Biochemist: The target is a DUF4347 domain-containing protein from Alphaproteobacteria: MIIAACTDDRMVEDIARDAAKGNHHVFGEWYKVFDRDIPDLRPTEKLFIVAHGAAFGDEGQPVIGSKGDDFYLTARDLNKNLTILPEGYSGGVYVYACLSATPGAGGLSFVESYKALIGPSFPKMSAWGQTGKPSGPLPPPTDKSWVEARGGK

The starting design is an 88-residue minibinder: MKFFFSALFILYKLRELLKRGKSLEEIAEELKEEAEYAEENDGATVSLEVEDGKLYVSADGPDQDTVEGRLKRVKEKIEKNYNVSIEI

This is the structural model for those sequences.
Amino acid sequence: MIIAACTDDRMVEDIARDAAKGNHHVFGEWYKVFDRDIPDLRPTEKLFIVAHGAAFGDEGQPVIGSKGDDFYLTARDLNKNLTILPEGYSGGVYVYACLSATPGAGGLSFVESYKALIGPSFPKMSAWGQTGKPSGPLPPPTDKSWVEARGGK
Amino acid sequence: MKFFFSALFILYKLRELLKRGKSLEEIAEELKEEAEYAEENDGATVSLEVEDGKLYVSADGPDQDTVEGRLKRVKEKIEKNYNVSIEI
């Protein structure tokens, strides 16, 4: 499953749509935030979140979301609002956003903060991010550009 | 299942629907499902009413103190640009 978490830029939507069309067996269906209801994940289904990102976006906290300040998520926001993880979920959450695996002011990246918050409820889940400025097609989950959140084992 | 059910994210969806040029009546109807979901899941208490061409929104939830600054910013941006009144 792919979620396009952006309200002001077609680039994020185009990446999500192109991945879902070109590699449906890898990524599954794509959804845009605020467009329609997003179904629950299967217990082992990989989730890809495509967004813009910043390591110091909200009071020094990492954020993902829109290109501007219209809409953004902290790791806490994602943990509270991403309600599609089934009981016992053991899949991976892959955050394709700038600096989503790069530490913010608190010393944790977006995906490290997310894993720390959700880990008690979903101990078998893994979280993955990017350390650079990802551009172009959404990489498959086996791509070496994916960085697993610390403490994810 | 709904992706967002907190007061802040209901306001984010409100702003997105306004930017798409939907009528205030369409917005109130579409957000009614989000408000019901948020209440059923203890995320927020939200009411929406259109009166005299103005949308009145009230939103209260358990996470508002942690996001007070963000709530104020999105409220101000909406009220500045649209015929909407928001109480938080």
């Amino acid at each position: 499953m792919i979620i396009a978490a952006c309200t002001d830029d077609r680039m994020v939507e185009d990446i999500a749509r192109d991945a879902a069309k070109g590699n449906h067996h890898v990524f599954g269906e794509w959804y845009k935030v605020f467009d329609r209801d997003i179904p629950d994940l299967r217990p082992t289904e990989k989730l890809f979140i495509v967004a813009h990102g910043a390591a110091f976006g909200d009071e020094g906290q990492p954020v993902i979301g829109s290109k501007g300040d219209d809409f953004y998520l902290t790791a806490r926001d994602l943990n509270k609002n991403l309600t599609i993880l089934p009981e016992g979920y053991s899949g991976g959450v892959y955050v394709y956003a700038c600096l989503s695996a790069t530490p913010g002011a608190g010393g944790l990246s977006f995906v490290e903060s997310y894993k720390a918050l959700i880990g008690p409820s979903f101990p078998k889940m893994s979280a993955w991010g990017q350390t650079g400025k990802p551009s172009g097609p959404l990489p498959p989950p086996t791509d070496k550009s994916w960085v697993e959140a610390r403490g994810g084992k | 299942m709904k992706f967002f059910f907190s007061a802040l994210f209901i306001l984010y969806k409100l702003r997105e629907l306004l930017k798409r040029g939907k009528s205030l009546e369409e917005i109130a109807e579409e957000l009614k499902e989000e408000a019901e979901y948020a209440e059923e899941n203890d995320g927020a208490t939200v009411s929406l009413e259109v009166e005299d061409g103005k949308l009145y929104v009230s939103a209260d939830g358990p996470d508002q103190d942690t996001v007070e600054g963000r709530l104020k910013r999105v409220k101000e941006k909406i009220e500045k640009n649209y015929n909407v009144s928001i109480e938080i």

Where does it sit?

Structural biologist: Mostly on target loops, where acidic Asp35, Asp69 and Asp70 lie alongside hydrophobic Phe34, Ile38, Phe71 and Leu73. The binder uses its N-terminal loop and its first and third helices. All structures and outcomes here are computed, not measured.

Biochemist: Could R70A boost affinity?

Structural biologist: No, predicted binding drops sharply. Arg70, in the binder's third helix, lies against target Tyr72, hydrogen-bonds to its backbone and pairs with Asp77. Alanine lacks the reach and charge for this, and the mutant has no reliable placement.

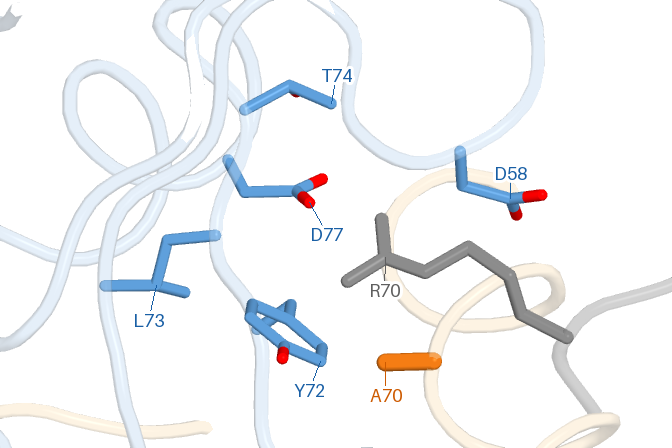
R70A near target Tyr72 and Asp77, with the old side chain gray, the new one orange and target residues blue. Here and below, any dashes link polar atoms that lie close in one sampled model; some don't hold up in repeat predictions, and the text doesn't count them.

Biochemist: Is F5W a favourable change?

Structural biologist: It is predicted to be neutral. Tryptophan keeps the loop's contact with target Thr83 and adds a hydrogen bond to Lys80's backbone, but binder Lys19 loses its salt bridge to Asp70. These may cancel. The starting design remains the incumbent, our best so far.

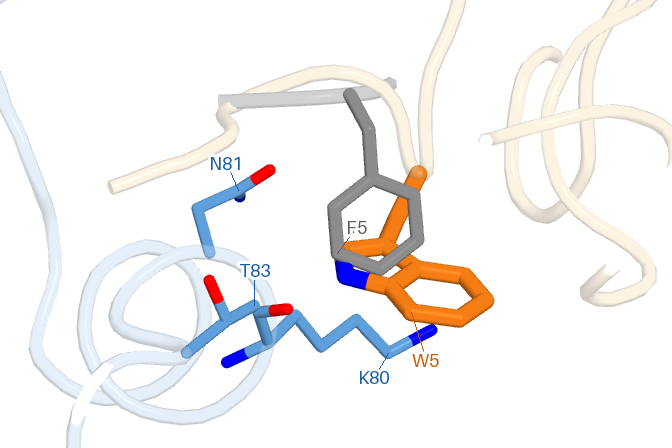
F5W beside target Lys80, Asn81 and Thr83.

Biochemist: Is the F9Q mutant a poorer binder?

Structural biologist: Yes, far poorer in the prediction. Phe9, in the first helix, rests against target Phe71, Leu73, Asp77 and Asn81. With glutamine no convincing complex emerges, perhaps because a polar amide suits this partly greasy patch badly.

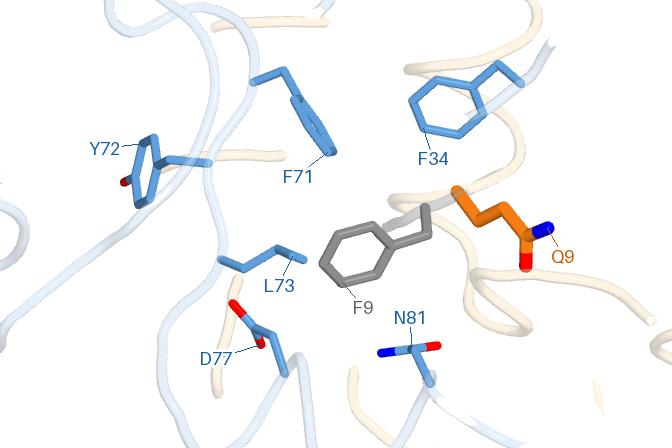
F9Q among target Phe71, Leu73, Asp77 and Asn81.

Biochemist: Does R70G strengthen binding?

Structural biologist: No, modelled binding is much weaker, and the placement is uncertain. Glycine removes the side chain that holds target Tyr72 and Asp77, and may also loosen the helix.

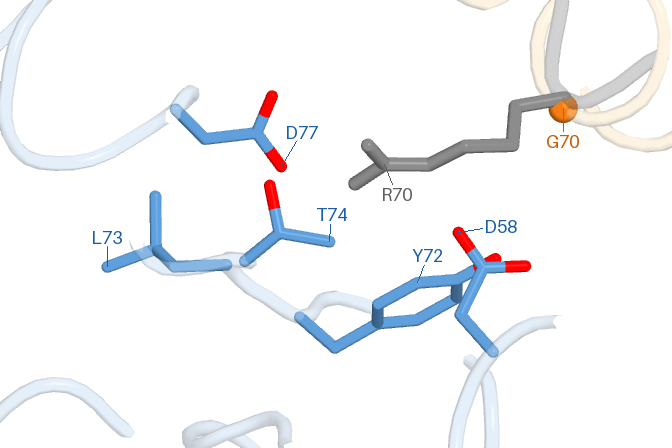
R70G laid onto the earlier pose, near target Tyr72 and Asp77.

Biochemist: Is F3W+Y12F+R15L tighter or looser than the incumbent?

Structural biologist: Tighter, by prediction, so it takes over. Phe3 lay against target Ile3, Val33, Ile38 and Leu82, whereas Trp3 only grazes Thr83 and Ile84. Phe12 keeps the tyrosine's contacts with Phe34, Asp70 and Phe71 and adds Tyr72. Leu15 still touches Asp70, without arginine's salt bridge, and binder Arg73 now pairs with Asp58. No single edit can take the credit.

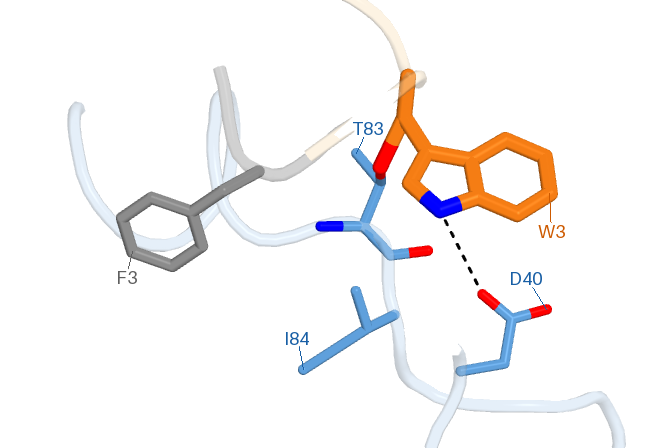
F3W near target Thr83 and Ile84, with the old binder laid onto the new pose.

Biochemist: Could R70W improve affinity?

Structural biologist: No, it is expected to reduce it greatly, and no dependable pose appears. Tryptophan offers bulk for target Tyr72 but no charge for Asp77. I infer that size cannot replace arginine's polar interactions.

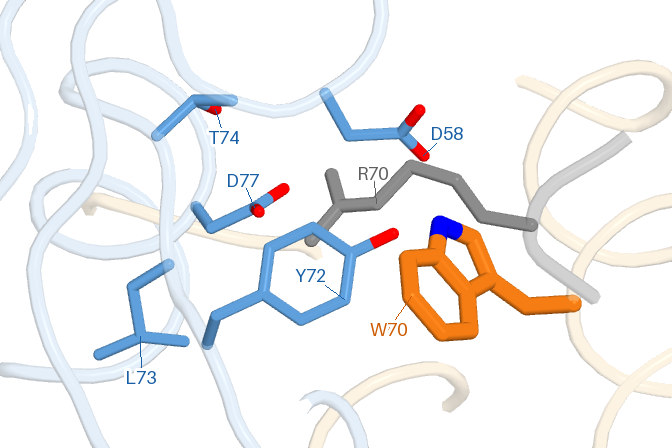
R70W laid onto the earlier pose, near target Tyr72 and Asp77.

Biochemist: Is F4Y+F5D+K77A favourable?

Structural biologist: No, strongly unfavourable as modelled. Phe4 touched target Lys80; Tyr4 meets Thr83 and bonds backbone to backbone with Asn81. Asp5, like Phe5, only brushes Asn81, while binder Ser6 loses its hydrogen bonds there. Ala77 gives up salt bridges to Asp69 and Asp70, a plausible cost, though the edits aren't separated.

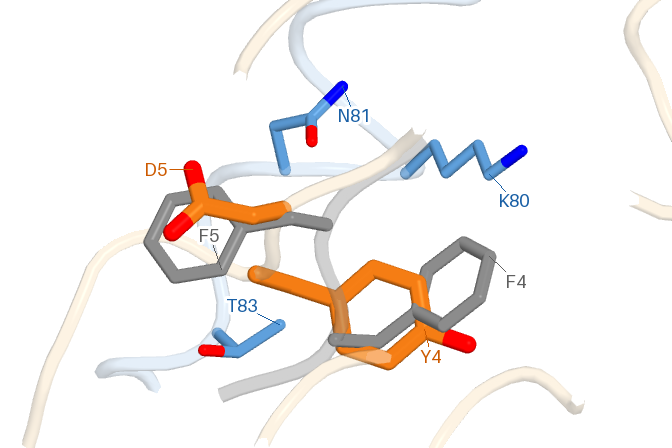
F4Y and F5D beside target Lys80, Asn81 and Thr83.

Biochemist: Does M1H+F12N+D63W make a poorer binder?

Structural biologist: Yes, a much poorer one in the calculation, with no trustworthy pose. Met1 only skimmed target Asp37 and Ile38, but Phe12 covered Phe34, Phe71 and Tyr72, and Asp63 paired with Arg76 and Lys80. Losing either the ring or the charge could matter.

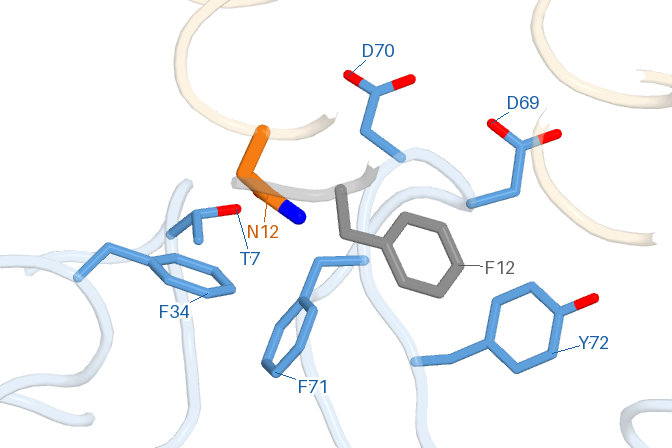
F12N near target Phe34, Phe71 and Tyr72.

Biochemist: Does F9Y+F12Y+D63A strengthen binding?

Structural biologist: No, predicted binding weakens, and the binder shifts. Tyr9 keeps only target Phe34, Tyr12 trades Phe71 and Tyr72 for Thr7, and Ala63 abandons Arg76 and Lys80. New backbone bonds from the binder's N-terminal loop apparently don't compensate. The blame could lie with any of these edits.

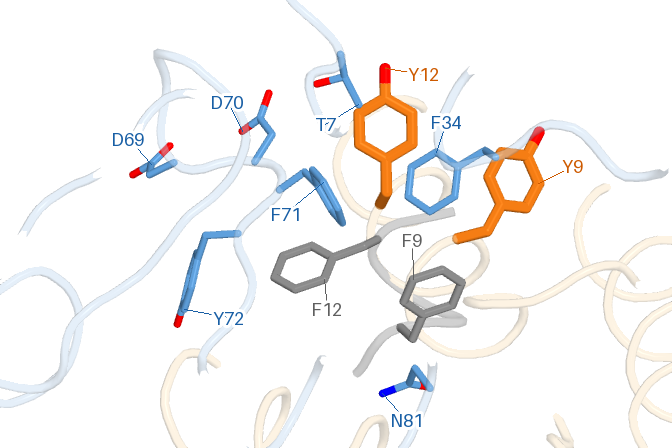
F9Y and F12Y near target Phe34, Phe71 and Asn81.

Biochemist: Is F9M tighter or looser?

Structural biologist: Tighter, as computed, and it becomes the incumbent. Methionine leaves target Phe34 and Phe71, keeps Leu73 and Asn81, and adds Asp77. Binder Phe5 also gains a backbone hydrogen bond to Asn81. A flexible, nonpolar chain may fit here better than a ring, without glutamine's polarity.

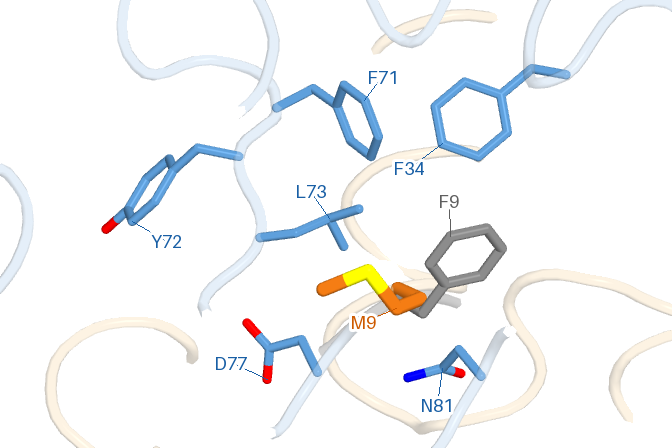
F9M among target Leu73, Asp77 and Asn81.

Biochemist: Could K2L boost affinity?

Structural biologist: Yes, it likely does, so it is carried forward. Lys2 had a salt bridge to target Asp37 and a backbone bond to Thr83. Leucine instead nestles against Ile38 and Leu82, which Phe3 covered in the starting design. Burying that hydrophobic surface seems worth more than the charge pair.

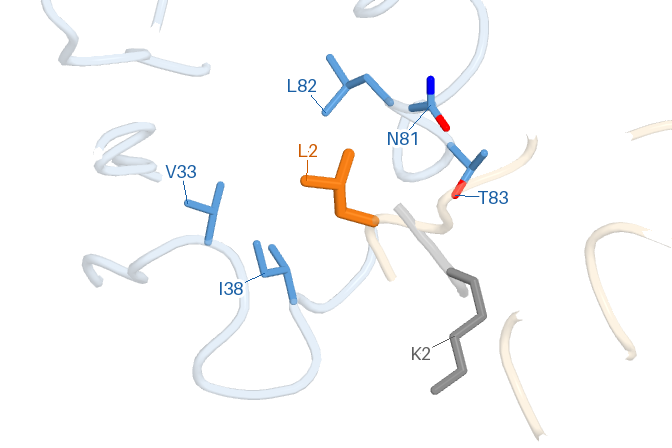
K2L near target Ile38 and Leu82, with the old binder laid onto the new pose.

Biochemist: Is F5M+K13R+K19E a favourable combination?

Structural biologist: No, it is predicted to be very unfavourable. Met5 keeps target Asn81 and Thr83 but loses Lys80, and Arg13 touches Phe34 as lysine did. Glu19 turns a salt bridge with Asp70 into like-charge proximity, and binder Lys77 loses its pairing with Asp69. Repulsion is a reasonable suspect, though not isolated.

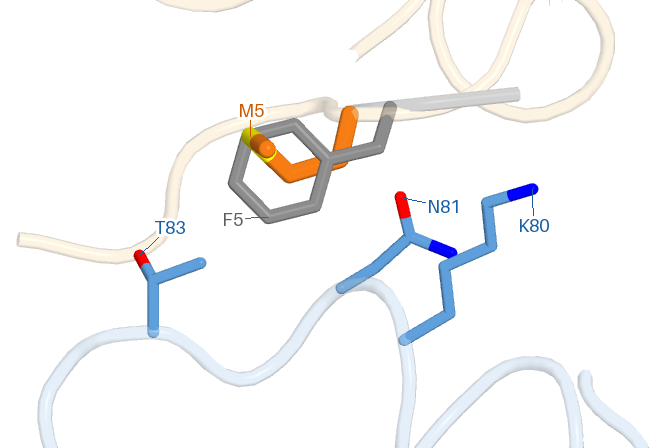
F5M beside target Lys80, Asn81 and Thr83.

Biochemist: Is the L15K mutant poorer than the incumbent?

Structural biologist: Yes, it is modelled as far poorer, with no credible placement. Leu15 rests on target Asp70, which ought to welcome lysine, and the starting design had arginine here. The contacts don't explain this result.

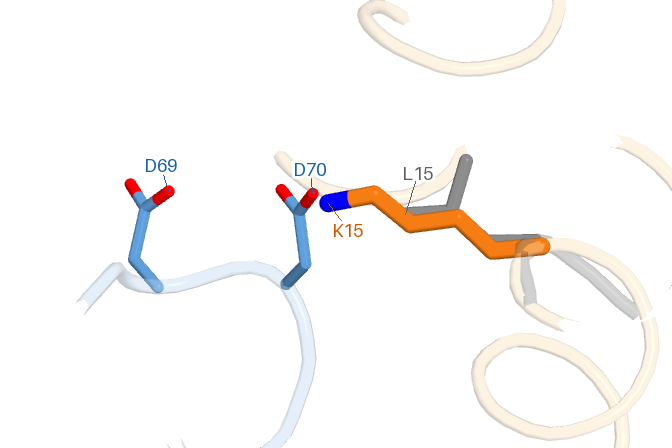
L15K laid onto the earlier pose, near target Asp69 and Asp70.

Biochemist: Does M1W+K13F+L15K strengthen binding?

Structural biologist: No, expected binding falls steeply. Met1 made backbone hydrogen bonds to target Ile38, Asp40 and Thr83, whereas Trp1 merely skims that region. Phe13 keeps lysine's contact with Phe34, and Lys15 does form a salt bridge with Asp70. Since L15K fares badly alone, the other edits are hard to judge.

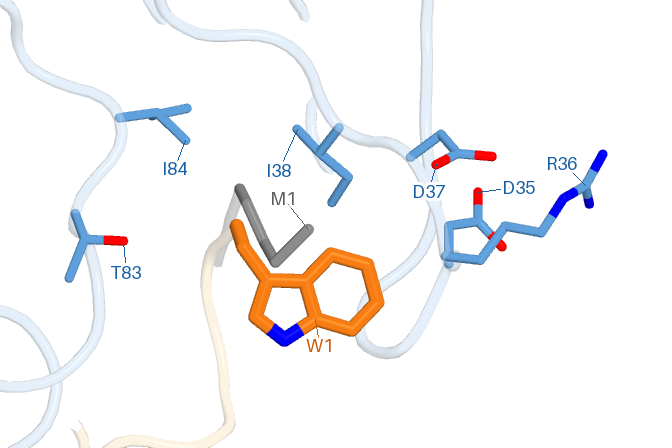
M1W near target Asp37, Ile38 and Thr83.

Biochemist: Is K77F tighter or looser?

Structural biologist: Much looser, the prediction says. Lys77, in the third helix, pairs with target Asp69 and Asp70, while phenylalanine finds no lasting partner. This acidic loop appears to want a positive charge, consistent with the earlier mutant containing K77A.

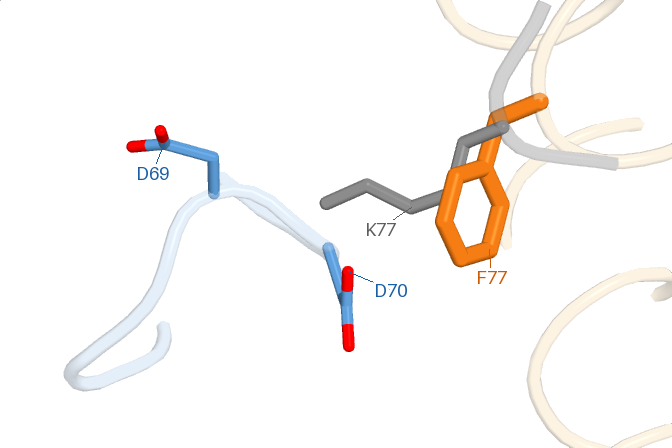
K77F near target Asp69 and Asp70.

Biochemist: Could R20A raise affinity?

Structural biologist: No, it likely lowers it greatly. Alanine removes a like charge near target Lys32, but also Arg20's salt bridge with Asp35 and hydrogen bond to Phe34's backbone. Those attractions seem to outweigh the repulsion, and a new pairing of binder Glu33 with target Arg36 doesn't make up for them.

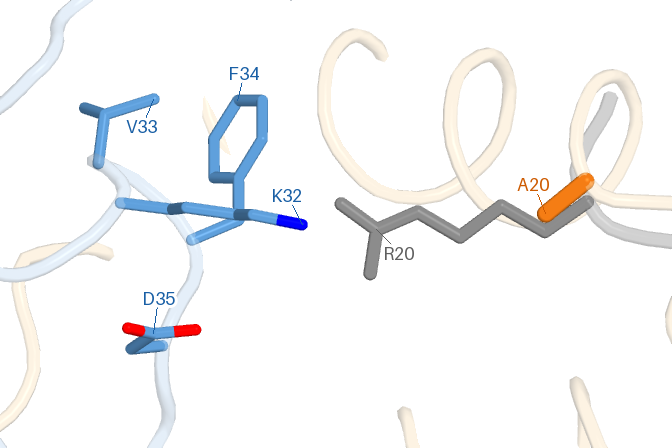
R20A near target Lys32, Phe34 and Asp35.

Biochemist: Is F5Y favourable?

Structural biologist: No, it is computed to be unfavourable. Tyrosine keeps target Thr83 and the backbone bond to Asn81, but both it and binder Ser6 lose Lys80. Size alone is an unlikely cause, since tryptophan was tolerated in the starting design.

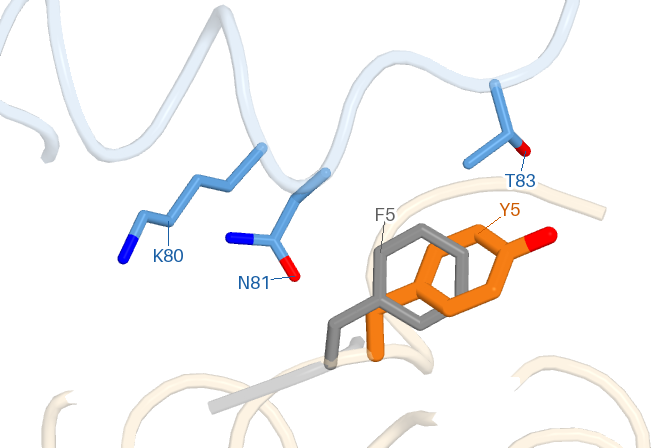
F5Y beside target Lys80, Asn81 and Thr83.

Biochemist: Does R73W give a poorer binder?

Structural biologist: Yes, far poorer by prediction, and no pose is secure. Arg73, a helical turn from Arg70, pairs with target Asp58 and hydrogen-bonds to Tyr72. Tryptophan removes the charge and probably cannot reproduce that geometry.

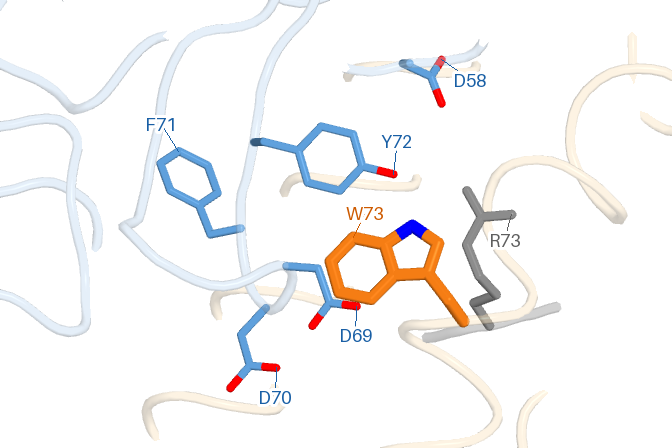
R73W laid onto the earlier pose, near target Asp58 and Tyr72.

Biochemist: Which design is best overall?

Structural biologist: The one carrying K2L+F3W+F9M+Y12F+R15L, with a confidently modelled interface and far better predicted binding than the start: MLWFFSALMILFKLLELLKRGKSLEEIAEELKEEAEYAEENDGATVSLEVEDGKLYVSADGPDQDTVEGRLKRVKEKIEKNYNVSIEI

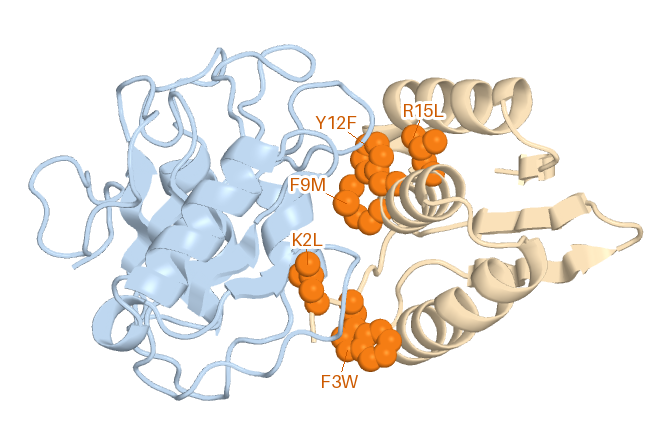
The final complex, with the target pale blue, the binder pale orange and side chains that differ from the start as orange spheres.

Biochemist: What does this target want from a binder?

Structural biologist: The predictions favour positive charges facing its aspartates: binder Arg70 at Asp77, Arg73 at Asp58, Lys77 at Asp69 and Asp70, and Arg20 at Asp35. Arg70 and Arg73 also hydrogen-bond to target Tyr72. Binder Lys19 and Asp63 look worth keeping, though they were only changed in combinations.

They also favour nonpolar side chains on its hydrophobic patches: binder Leu2 against Ile38 and Leu82, Met9 against Leu73 and, less certainly, Phe12 against Phe71 and Tyr72. The binder's N-terminal loop adds backbone hydrogen bonds to target Ile38, Asn81 and Thr83.

They argue against replacing those basic anchors with small or aromatic residues, and against glutamine at binder position 9, tyrosine at 5 and probably an acid at 19. Nor do they reward every added positive charge: beside target Asp70, position 15 does far better with leucine than with lysine.